User: The target is a dienelactone hydrolase domain-containing protein from Agaricomycetes fungi, and the binder is a 122-residue nanobody.

Target sequence: MSACKDCFKGVRHEGTPEGKWEKIAGVDCYISTPSGAYAKEKVLLLLADAFGPVLPNNQLLADDFARNGFKVVAPDYFAGEAVPDEIMNDPERVAKFDIPAWCAKNGNGARRPLIHAVIDALKAEGVTDFGATGYCFGGWYTFDLASDRLIKAASVSHPSFLKSPEDLEKYANNAIAPLLINSCEVDDQFPLAAQAQADAILGNGKFAPGYKRTYWEGCVHGFAVRGDMSDPKVKAGKEGAFEATVQWMKEHL

Starting nanobody: EVQLVESGGGVVQPGGSLRLSCAASGFAIEYYSLYWYRQAAGIERELIASIPPMGNTNYVDSVKGRFTISRDNSENTMYLQMNSLRAEDTGLYYCASAPFFFSGRDEEYYYWGQGTLVTVSS

Folding the sequences together gives this model.
Amino acid sequence: MSACKDCFKGVRHEGTPEGKWEKIAGVDCYISTPSGAYAKEKVLLLLADAFGPVLPNNQLLADDFARNGFKVVAPDYFAGEAVPDEIMNDPERVAKFDIPAWCAKNGNGARRPLIHAVIDALKAEGVTDFGATGYCFGGWYTFDLASDRLIKAASVSHPSFLKSPEDLEKYANNAIAPLLINSCEVDDQFPLAAQAQADAILGNGKFAPGYKRTYWEGCVHGFAVRGDMSDPKVKAGKEGAFEATVQWMKEHL
Amino acid sequence: EVQLVESGGGVVQPGGSLRLSCAASGFAIEYYSLYWYRQAAGIERELIASIPPMGNTNYVDSVKGRFTISRDNSENTMYLQMNSLRAEDTGLYYCASAPFFFSGRDEEYYYWGQGTLVTVSS
Repeated sequence: MSACKDCFKGVRHEGTPEGKWEKIAGVDCYISTPSGAYAKEKVLLLLADAFGPVLPNNQLLADDFARNGFKVVAPDYFAGEAVPDEIMNDPERVAKFDIPAWCAKNGNGARRPLIHAVIDALKAEGVTDFGATGYCFGGWYTFDLASDRLIKAASVSHPSFLKSPEDLEKYANNAIAPLLINSCEVDDQFPLAAQAQADAILGNGKFAPGYKRTYWEGCVHGFAVRGDMSDPKVKAGKEGAFEATVQWMKEHL
Repeated sequence: EVQLVESGGGVVQPGGSLRLSCAASGFAIEYYSLYWYRQAAGIERELIASIPPMGNTNYVDSVKGRFTISRDNSENTMYLQMNSLRAEDTGLYYCASAPFFFSGRDEEYYYWGQGTLVTVSS
């Protein structure tokens, strides 16, 4: 078998999504609400990977957070233009996908206005406290929101587009949100050297709001969303990152 | 048409240096992870260095401290500076690329160059 890879070799996870789609400020959002009592003034933003909240994996993940008491809003900040999931595990379609055009529309902060519009609309409805959990591409936007002090608790898993050490230093200097990083053994986007830099810059009490990094051996980029659950190390990584994020948000959101 | 074209290979004595280039056409490298692989005779191609879009480089232990991968997005070109070359560095060197959100080592998704030969001989 070709070695399992990040976004395009991930395994879709099974289950039926239980949330619903609503427009918030004109942005399609997948919303998952706890069945019991929850803090109505708090929202956990799920900032999805490049496949977006239209990927069932991201919807099931949102539902899992809602089962842990969080109202989850996962905005489709790609505005219907997330990387199509039909190219997952299809190298010929990956080869034909126009990455530069996609990144011109979605990268370098281009989707900030949509995310901000969702936040502003939720504030107008009475939400006062936002956390964010970002995956891959959404990890960059999580850092961006935290640096602008729009969220009070942050978690990122296998984040993409972070320049190390510069973006870690920017976080340390500008953000007030405690930061959890869920990291793994094989991740070109956030390699071991960048993981070590994160610890050096933010760890050991240097970032007063709080910092924690998990590390998942045997996992590759995408493990928190798209990992092959038949591999015990990958299962442990996906479940471990999720559990760490739940605990982080219970503690800080 | 997507192409990656390596250049800069050649014959060099142990301890010497070479600089390989990988020129891309048909796409902008800015949003791609870029890789150097090497293949010695009779063995499988091995990844030796990677540089994602944001520049967080990674190397296998056998080349750390001796090889430096870099990218120049404005020239649409990646480089490998190879110093302190050894006989075991002899092989065919390939550049490869994949979209940024695919940063694993699964070769199925990569664009590949044709390879450039490096021979280190005394």

Where does the nanobody sit?

Expert: Every structure and binding effect here is a computed, presumably reasonable guess, not a measurement. Numbering runs sequentially along each chain rather than following an antibody scheme.

The site is mostly loops, with some helix. The nanobody's third binding loop, CDR3, meets a hydrophobic area that includes target Phe8, Val83, Trp102, Phe137 and Phe161. CDR1 hydrogen-bonds to target Asp188 and Gln189, while CDR2 lies along target Phe161 through Ser164.

User: Binder Ala28 grazes target Pro100, and binder Phe102 rests on target Phe8. True or false: Ala28 to Tyr with Phe102 to Asp weakens predicted binding.

Expert: True, it is predicted to weaken, so the start remains the running best. No reliable placement emerges. A charge beside a hydrophobic ring may be costly, but either mutation could be responsible.

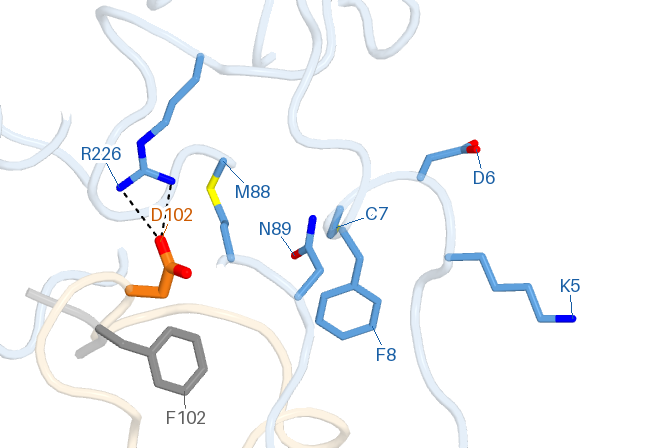
Binder Phe102 to Asp near target Phe8 and Met88, with the old side chain gray, the new one orange and target residues blue. Here and below, any dashes link polar atoms that lie close in one sampled model; only those that persist from model to model count as bonds in the text.

User: Binder Phe100 nestles among target Trp102, Cys103, Phe137, Ser160 and Phe161, and its backbone bonds to Gln189. Tell me whether the Phe100 to Ser design gains or loses predicted affinity.

Expert: It loses predicted affinity, and its position becomes uncertain. Serine is probably too small and polar to fill that aromatic pocket.

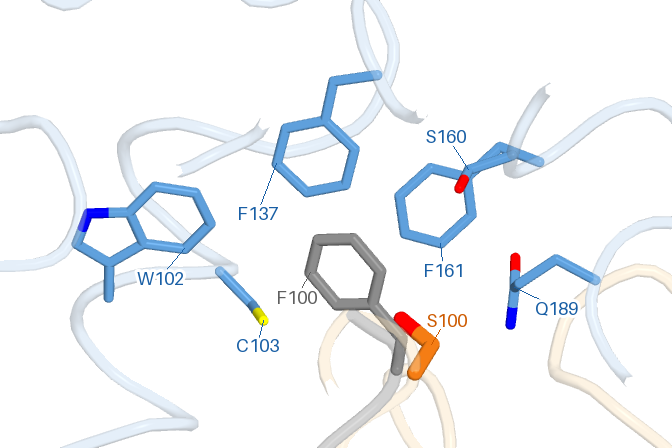
Binder Phe100 to Ser among target Trp102, Phe137 and Phe161.

User: Binder Pro52 touches target Asp188, and binder Phe102 touches target Phe8. Sort Pro52 to Ser with Phe102 to Leu by prediction: stronger binder, weaker binder, or no change.

Expert: Stronger binder, as modelled, and this becomes the running best. Ser52 only brushes target Asp188 and Gln189, while Leu102 meets target Val94. Binder Glu30 and Tyr31 gain contact with target Asn108, and binder Pro53 with target Gln189, although Phe100 loses its backbone bond. The loops may settle more comfortably, but neither mutation can be credited alone.

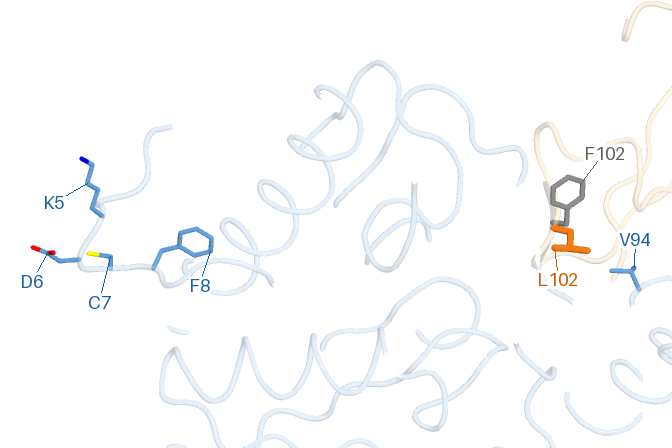
Binder Phe102 to Leu with target Phe8 and Val94.

User: Binder Pro53 now lies against target Phe161 and Gln189, and Phe100 occupies its aromatic pocket. True or false: Pro53 to Ser with Phe100 to Tyr weakens predicted binding.

Expert: True, it is expected to be far weaker, with no dependable arrangement. The pocket may not accommodate tyrosine's hydroxyl, or CDR2 may need proline's rigidity.

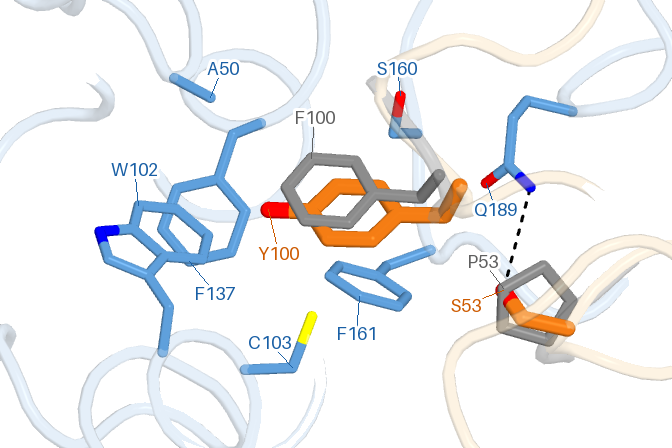
Binder Phe100 to Tyr and Pro53 to Ser near target Trp102, Phe161 and Gln189.

User: Binder Ser50 skims target Asp188. Binder Tyr109 bonds to the backbone of target Asn89 and Asp90 and touches Pro91 and Val94. Does Ser50 to Lys with Tyr109 to Phe gain or lose predicted affinity?

Expert: It loses predicted affinity. Lys50 forms a salt bridge with target Asp188, but Phe109, lacking a hydroxyl, drops the backbone bonds. Bonds from binder Glu30 to target Asn108 and binder Asn56 to target Ser164 also disappear. The new charge pair apparently cannot repay those losses.

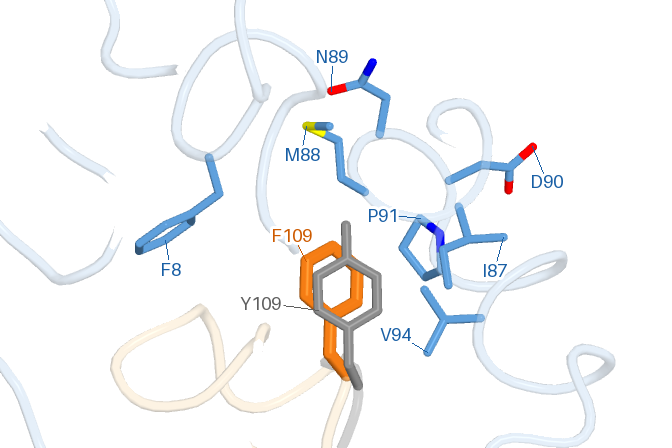
Binder Tyr109 to Phe beside target Asn89, Asp90, Pro91 and Val94.

User: Binder Glu30 hydrogen-bonds to target Asn108, and binder Pro53 meets target Phe161 and Gln189. Sort Glu30 to Tyr with Pro53 to Leu: predicted stronger, weaker, or unchanged.

Expert: Much weaker in the prediction, and the new contacts cannot be assigned. Both replacements are bulkier, so crowding is plausible, as is the loss of glutamate's bond.

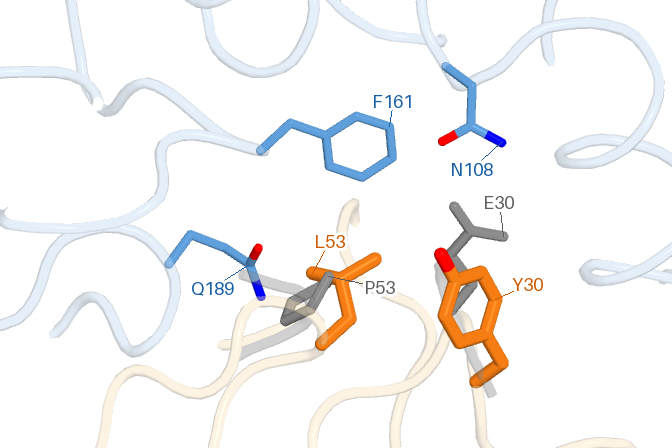
Binder Pro53 to Leu and Glu30 to Tyr with target Asn108, Phe161 and Gln189.

User: Take that proline alone, beside target Phe161 and Gln189. True or false: Pro53 to Asp weakens predicted binding.

Expert: True, computed binding weakens. Asp53 still touches target Phe161 and adds a hydrogen bond to Gln189, but binder Tyr31 loses its hold on target Asn108 and Phe161. Proline may help position the neighbouring loop as well as its own.

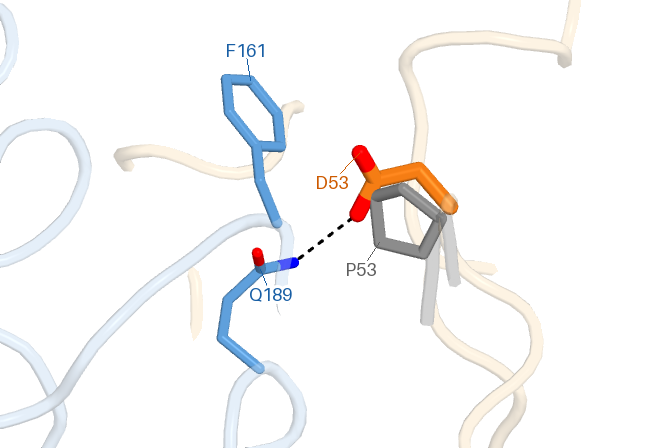
Binder Pro53 to Asp beside target Phe161 and Gln189.

User: Binder Phe101 presses against target Ala50 and Val83. Tell me whether Phe101 to Ser gains or loses predicted affinity.

Expert: It loses a great deal of predicted affinity, and no trustworthy complex forms. Since this mutation stands alone, it suggests that this nonpolar patch needs a large hydrophobic partner.

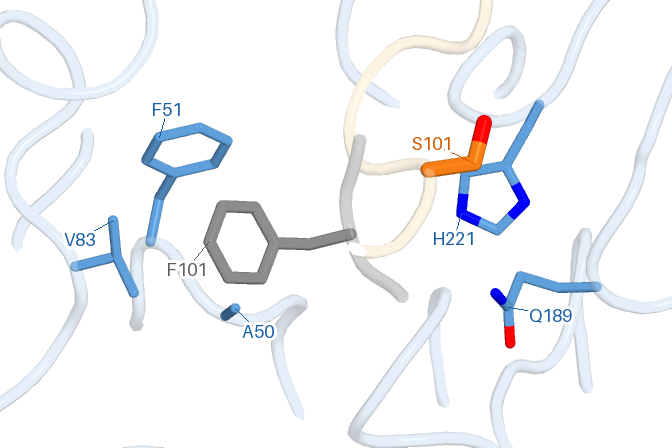
Binder Phe101 to Ser near target Ala50, Phe51 and Val83.

User: Binder Phe100 sits by target Trp102 and Phe137, and binder Phe101 by target Ala50 and Val83. Sort Phe100 to Tyr with Phe101 to Gln: predicted stronger, weaker, or unchanged.

Expert: Far weaker, as computed, without a settled placement. Both mutations add polar groups, which probably pay for shedding water without finding suitable partners.

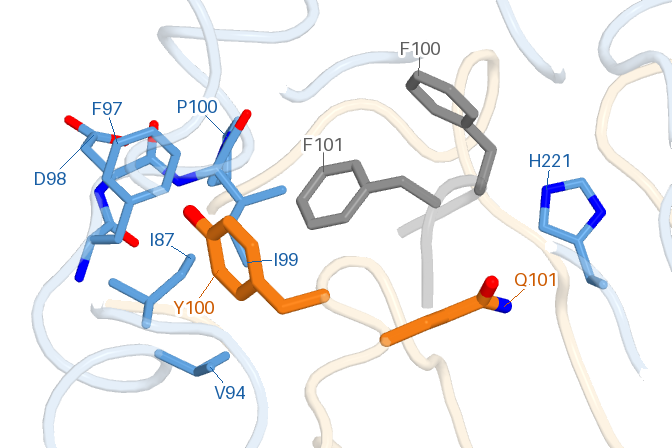
Binder Phe100 to Tyr and Phe101 to Gln, overlaid on the earlier design's pose, with target Val94, Phe97 and Ile99.

User: Binder Ser52 makes only light contact with target Asp188 and Gln189. True or false: Ser52 to Lys weakens predicted binding.

Expert: True, and the predicted drop is large. The geometry is unresolved, but lysine may simply be too long for this spot, despite the acidic residue nearby.

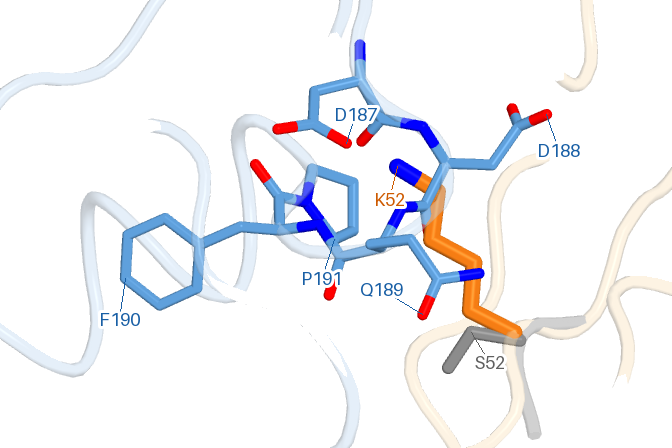
Binder Ser52 to Lys, overlaid on the earlier design's pose, near target Asp188 and Gln189.

User: Binder Glu30 bonds to target Asn108, with Ser52 in that same light contact. Does Glu30 to Leu with Ser52 to Gln gain or lose predicted affinity?

Expert: Predicted affinity falls sharply, leaving no convincing fit. Leucine cannot make glutamate's hydrogen bond, and glutamine may crowd position 52. Their contributions cannot be separated.

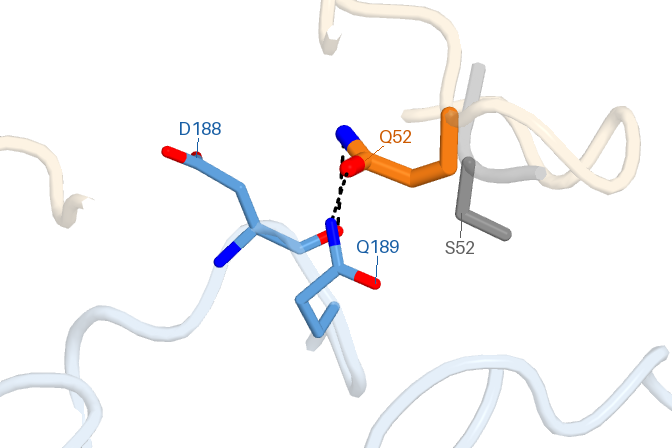
Binder Ser52 to Gln beside target Asp188 and Gln189.

User: Binder Ser33 hydrogen-bonds to target Gln189, and binder Met54 lies along target Phe161, Leu162 and Lys163. Sort Ser33 to Thr with Met54 to Ala: predicted stronger, weaker, or unchanged.

Expert: Stronger in the prediction, so both mutations join the running best. Thr33 keeps the bond, and Ala54 reaches the same residues as methionine. Binder Phe101 gains target Trp102, while binder Pro53 and Ser103 lose contact with target Gln189 and Asp188, respectively. Threonine may steady CDR1, or alanine may allow a closer approach.

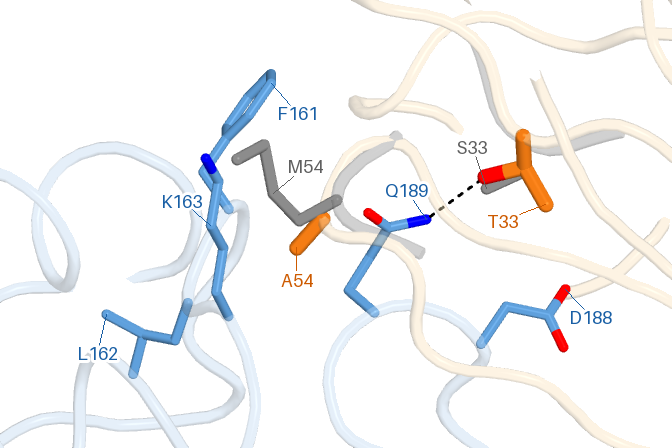
Binder Met54 to Ala and Ser33 to Thr with target Phe161, Leu162, Lys163 and Gln189.

User: Binder Asn56 bonds to the backbone of target Leu162 and Gln189 and touches Pro191. Binder Pro99 rests on target Ile99. True or false: Asn56 to Ile with Pro99 to Ala weakens predicted binding.

Expert: True, modelled binding weakens. Ile56 touches target Ser164 and Pro191 without those bonds, and Ala99 hardly reaches target Ile99. Either loss could account for it.

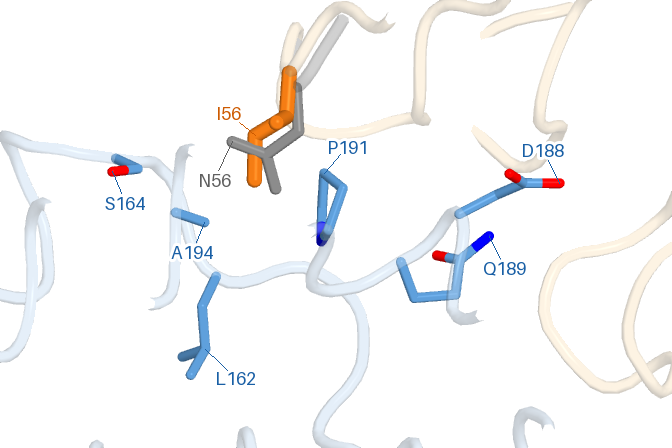
Binder Asn56 to Ile near target Leu162, Ser164 and Pro191.

User: Binder Ala54 contacts target Phe161 through Lys163, and Asn56 has its backbone bonds. Tell me whether Ala54 to Met with Asn56 to Leu gains or loses predicted affinity.

Expert: It loses predicted affinity by a wide margin. Met54 misses target Leu162, and Leu56 keeps only target Pro191. New contacts elsewhere, such as binder Leu102 with target Met88, do not compensate. Again a nonpolar residue at 56 forfeits hydrogen bonds, a likely cost, though restoring methionine may contribute.

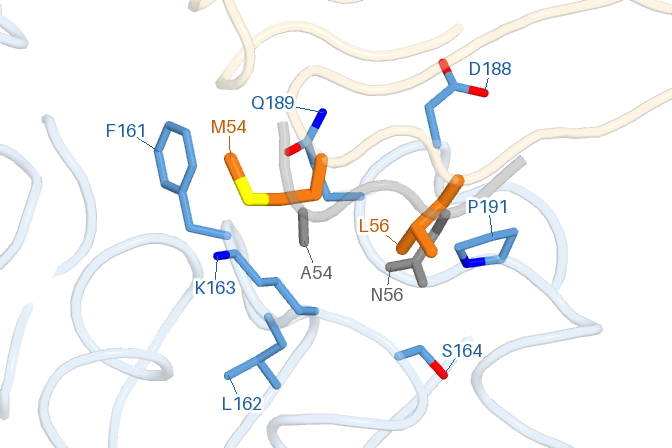
Binder Asn56 to Leu and Ala54 to Met with target Phe161, Lys163 and Pro191.

User: Binder Phe101 touches target Ala50, Val83, Ile99 and Trp102, and its backbone bonds to Arg226. Binder Tyr109 covers target Pro91 and Val94. Sort Phe101 to Pro with Tyr109 to Asp: predicted stronger, weaker, or unchanged.

Expert: Far weaker, as modelled, with no clear placement. Losing both rings probably uncovers hydrophobic surface, and proline may also distort CDR3.

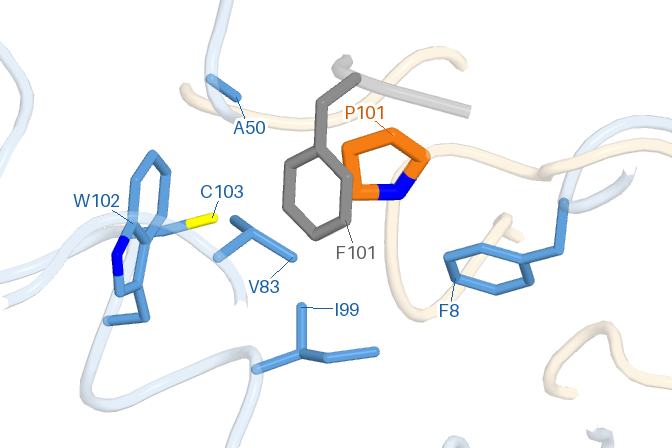
Binder Phe101 to Pro, overlaid on the earlier design's pose, among target Ala50, Val83, Ile99 and Trp102.

User: Binder Ala28 now has no lasting contact with the target. True or false: Ala28 to Thr weakens predicted binding.

Expert: False, it is predicted to bind more strongly, and Thr28 enters the running best. Threonine makes no consistent contact either, and binder Phe101 loses target Trp102. The contacts do not explain this gain.

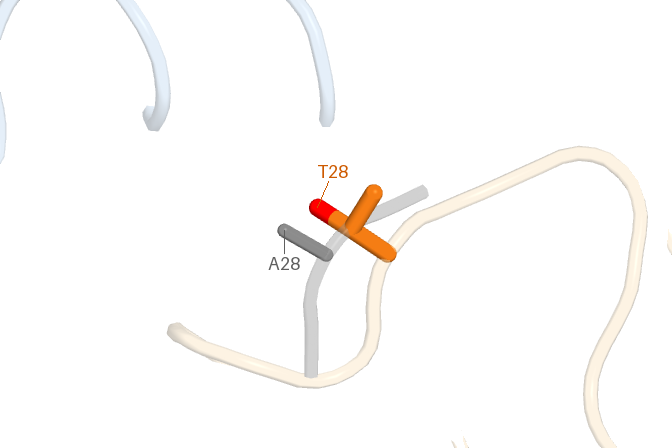
Binder Ala28 to Thr, with no target residue near enough to draw.

User: Binder Phe101 meets target Phe8, Ala50 and Val83 and keeps its backbone bond to Arg226. Binder Arg105 touches target Val186 and forms a salt bridge with Asp188. Does Phe101 to Ile with Arg105 to Val gain or lose predicted affinity?

Expert: It loses predicted affinity. Ile101 contacts target Ala50, Val83, Ile99 and Trp102 but lacks the Arg226 bond, and Val105 merely grazes target Phe8. Binder Ser103 also loses a bond to the backbone of target His221. The missing salt bridge and hydrogen bonds probably matter, though neither mutation is isolated.

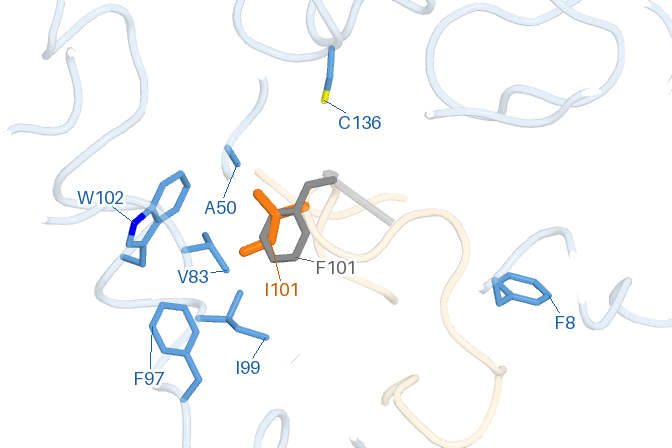
Binder Phe101 to Ile among target Phe8, Ala50, Val83 and Trp102.

User: Which design ranks best overall?

Expert: The one carrying Ala28 to Thr, Ser33 to Thr, Pro52 to Ser, Met54 to Ala and Phe102 to Leu. Its predicted binding is far better than the start's, and its interface is modelled with confidence.

Its sequence: EVQLVESGGGVVQPGGSLRLSCAASGFTIEYYTLYWYRQAAGIERELIASISPAGNTNYVDSVKGRFTISRDNSENTMYLQMNSLRAEDTGLYYCASAPFFLSGRDEEYYYWGQGTLVTVSS

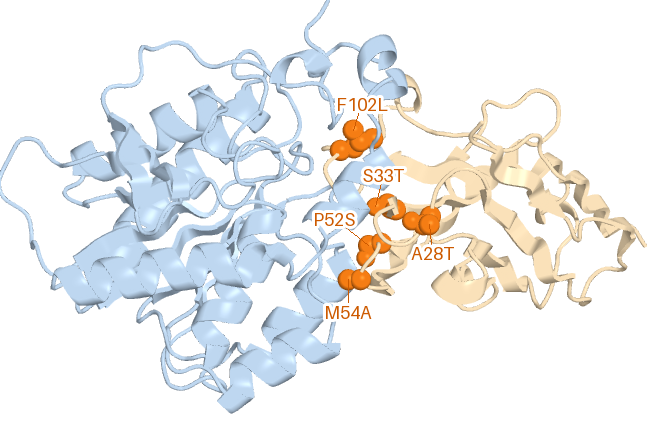
The whole final complex, with the target pale blue, the binder pale orange and side chains that differ from the start as orange spheres.

User: What does this target want from a binder?

Expert: The predictions favor a hydrophobic CDR3 tip, with binder Phe100 against target Trp102, Phe137 and Phe161, and binder Phe101 against target Phe8, Ala50 and Val83. Around it they favor polar partners: binder Thr33 for target Gln189, binder Tyr35 and Arg105 for target Asp188, and binder Asn56 and Ser103 for the target's backbone.

In CDR2 they favor compact Ser52, Pro53 and Ala54. Elsewhere on the binder they favor Leu102, Tyr109 and, for unclear reasons, Thr28. Many of these preferences rest on paired mutations, and Tyr35 and Ser103 on contacts alone.

They disfavor polar replacements for either phenylalanine, long side chains at binder position 52, replacing Pro53, and nonpolar residues at 56. They also argue against adding a salt bridge or hydrogen bond at the expense of existing contacts.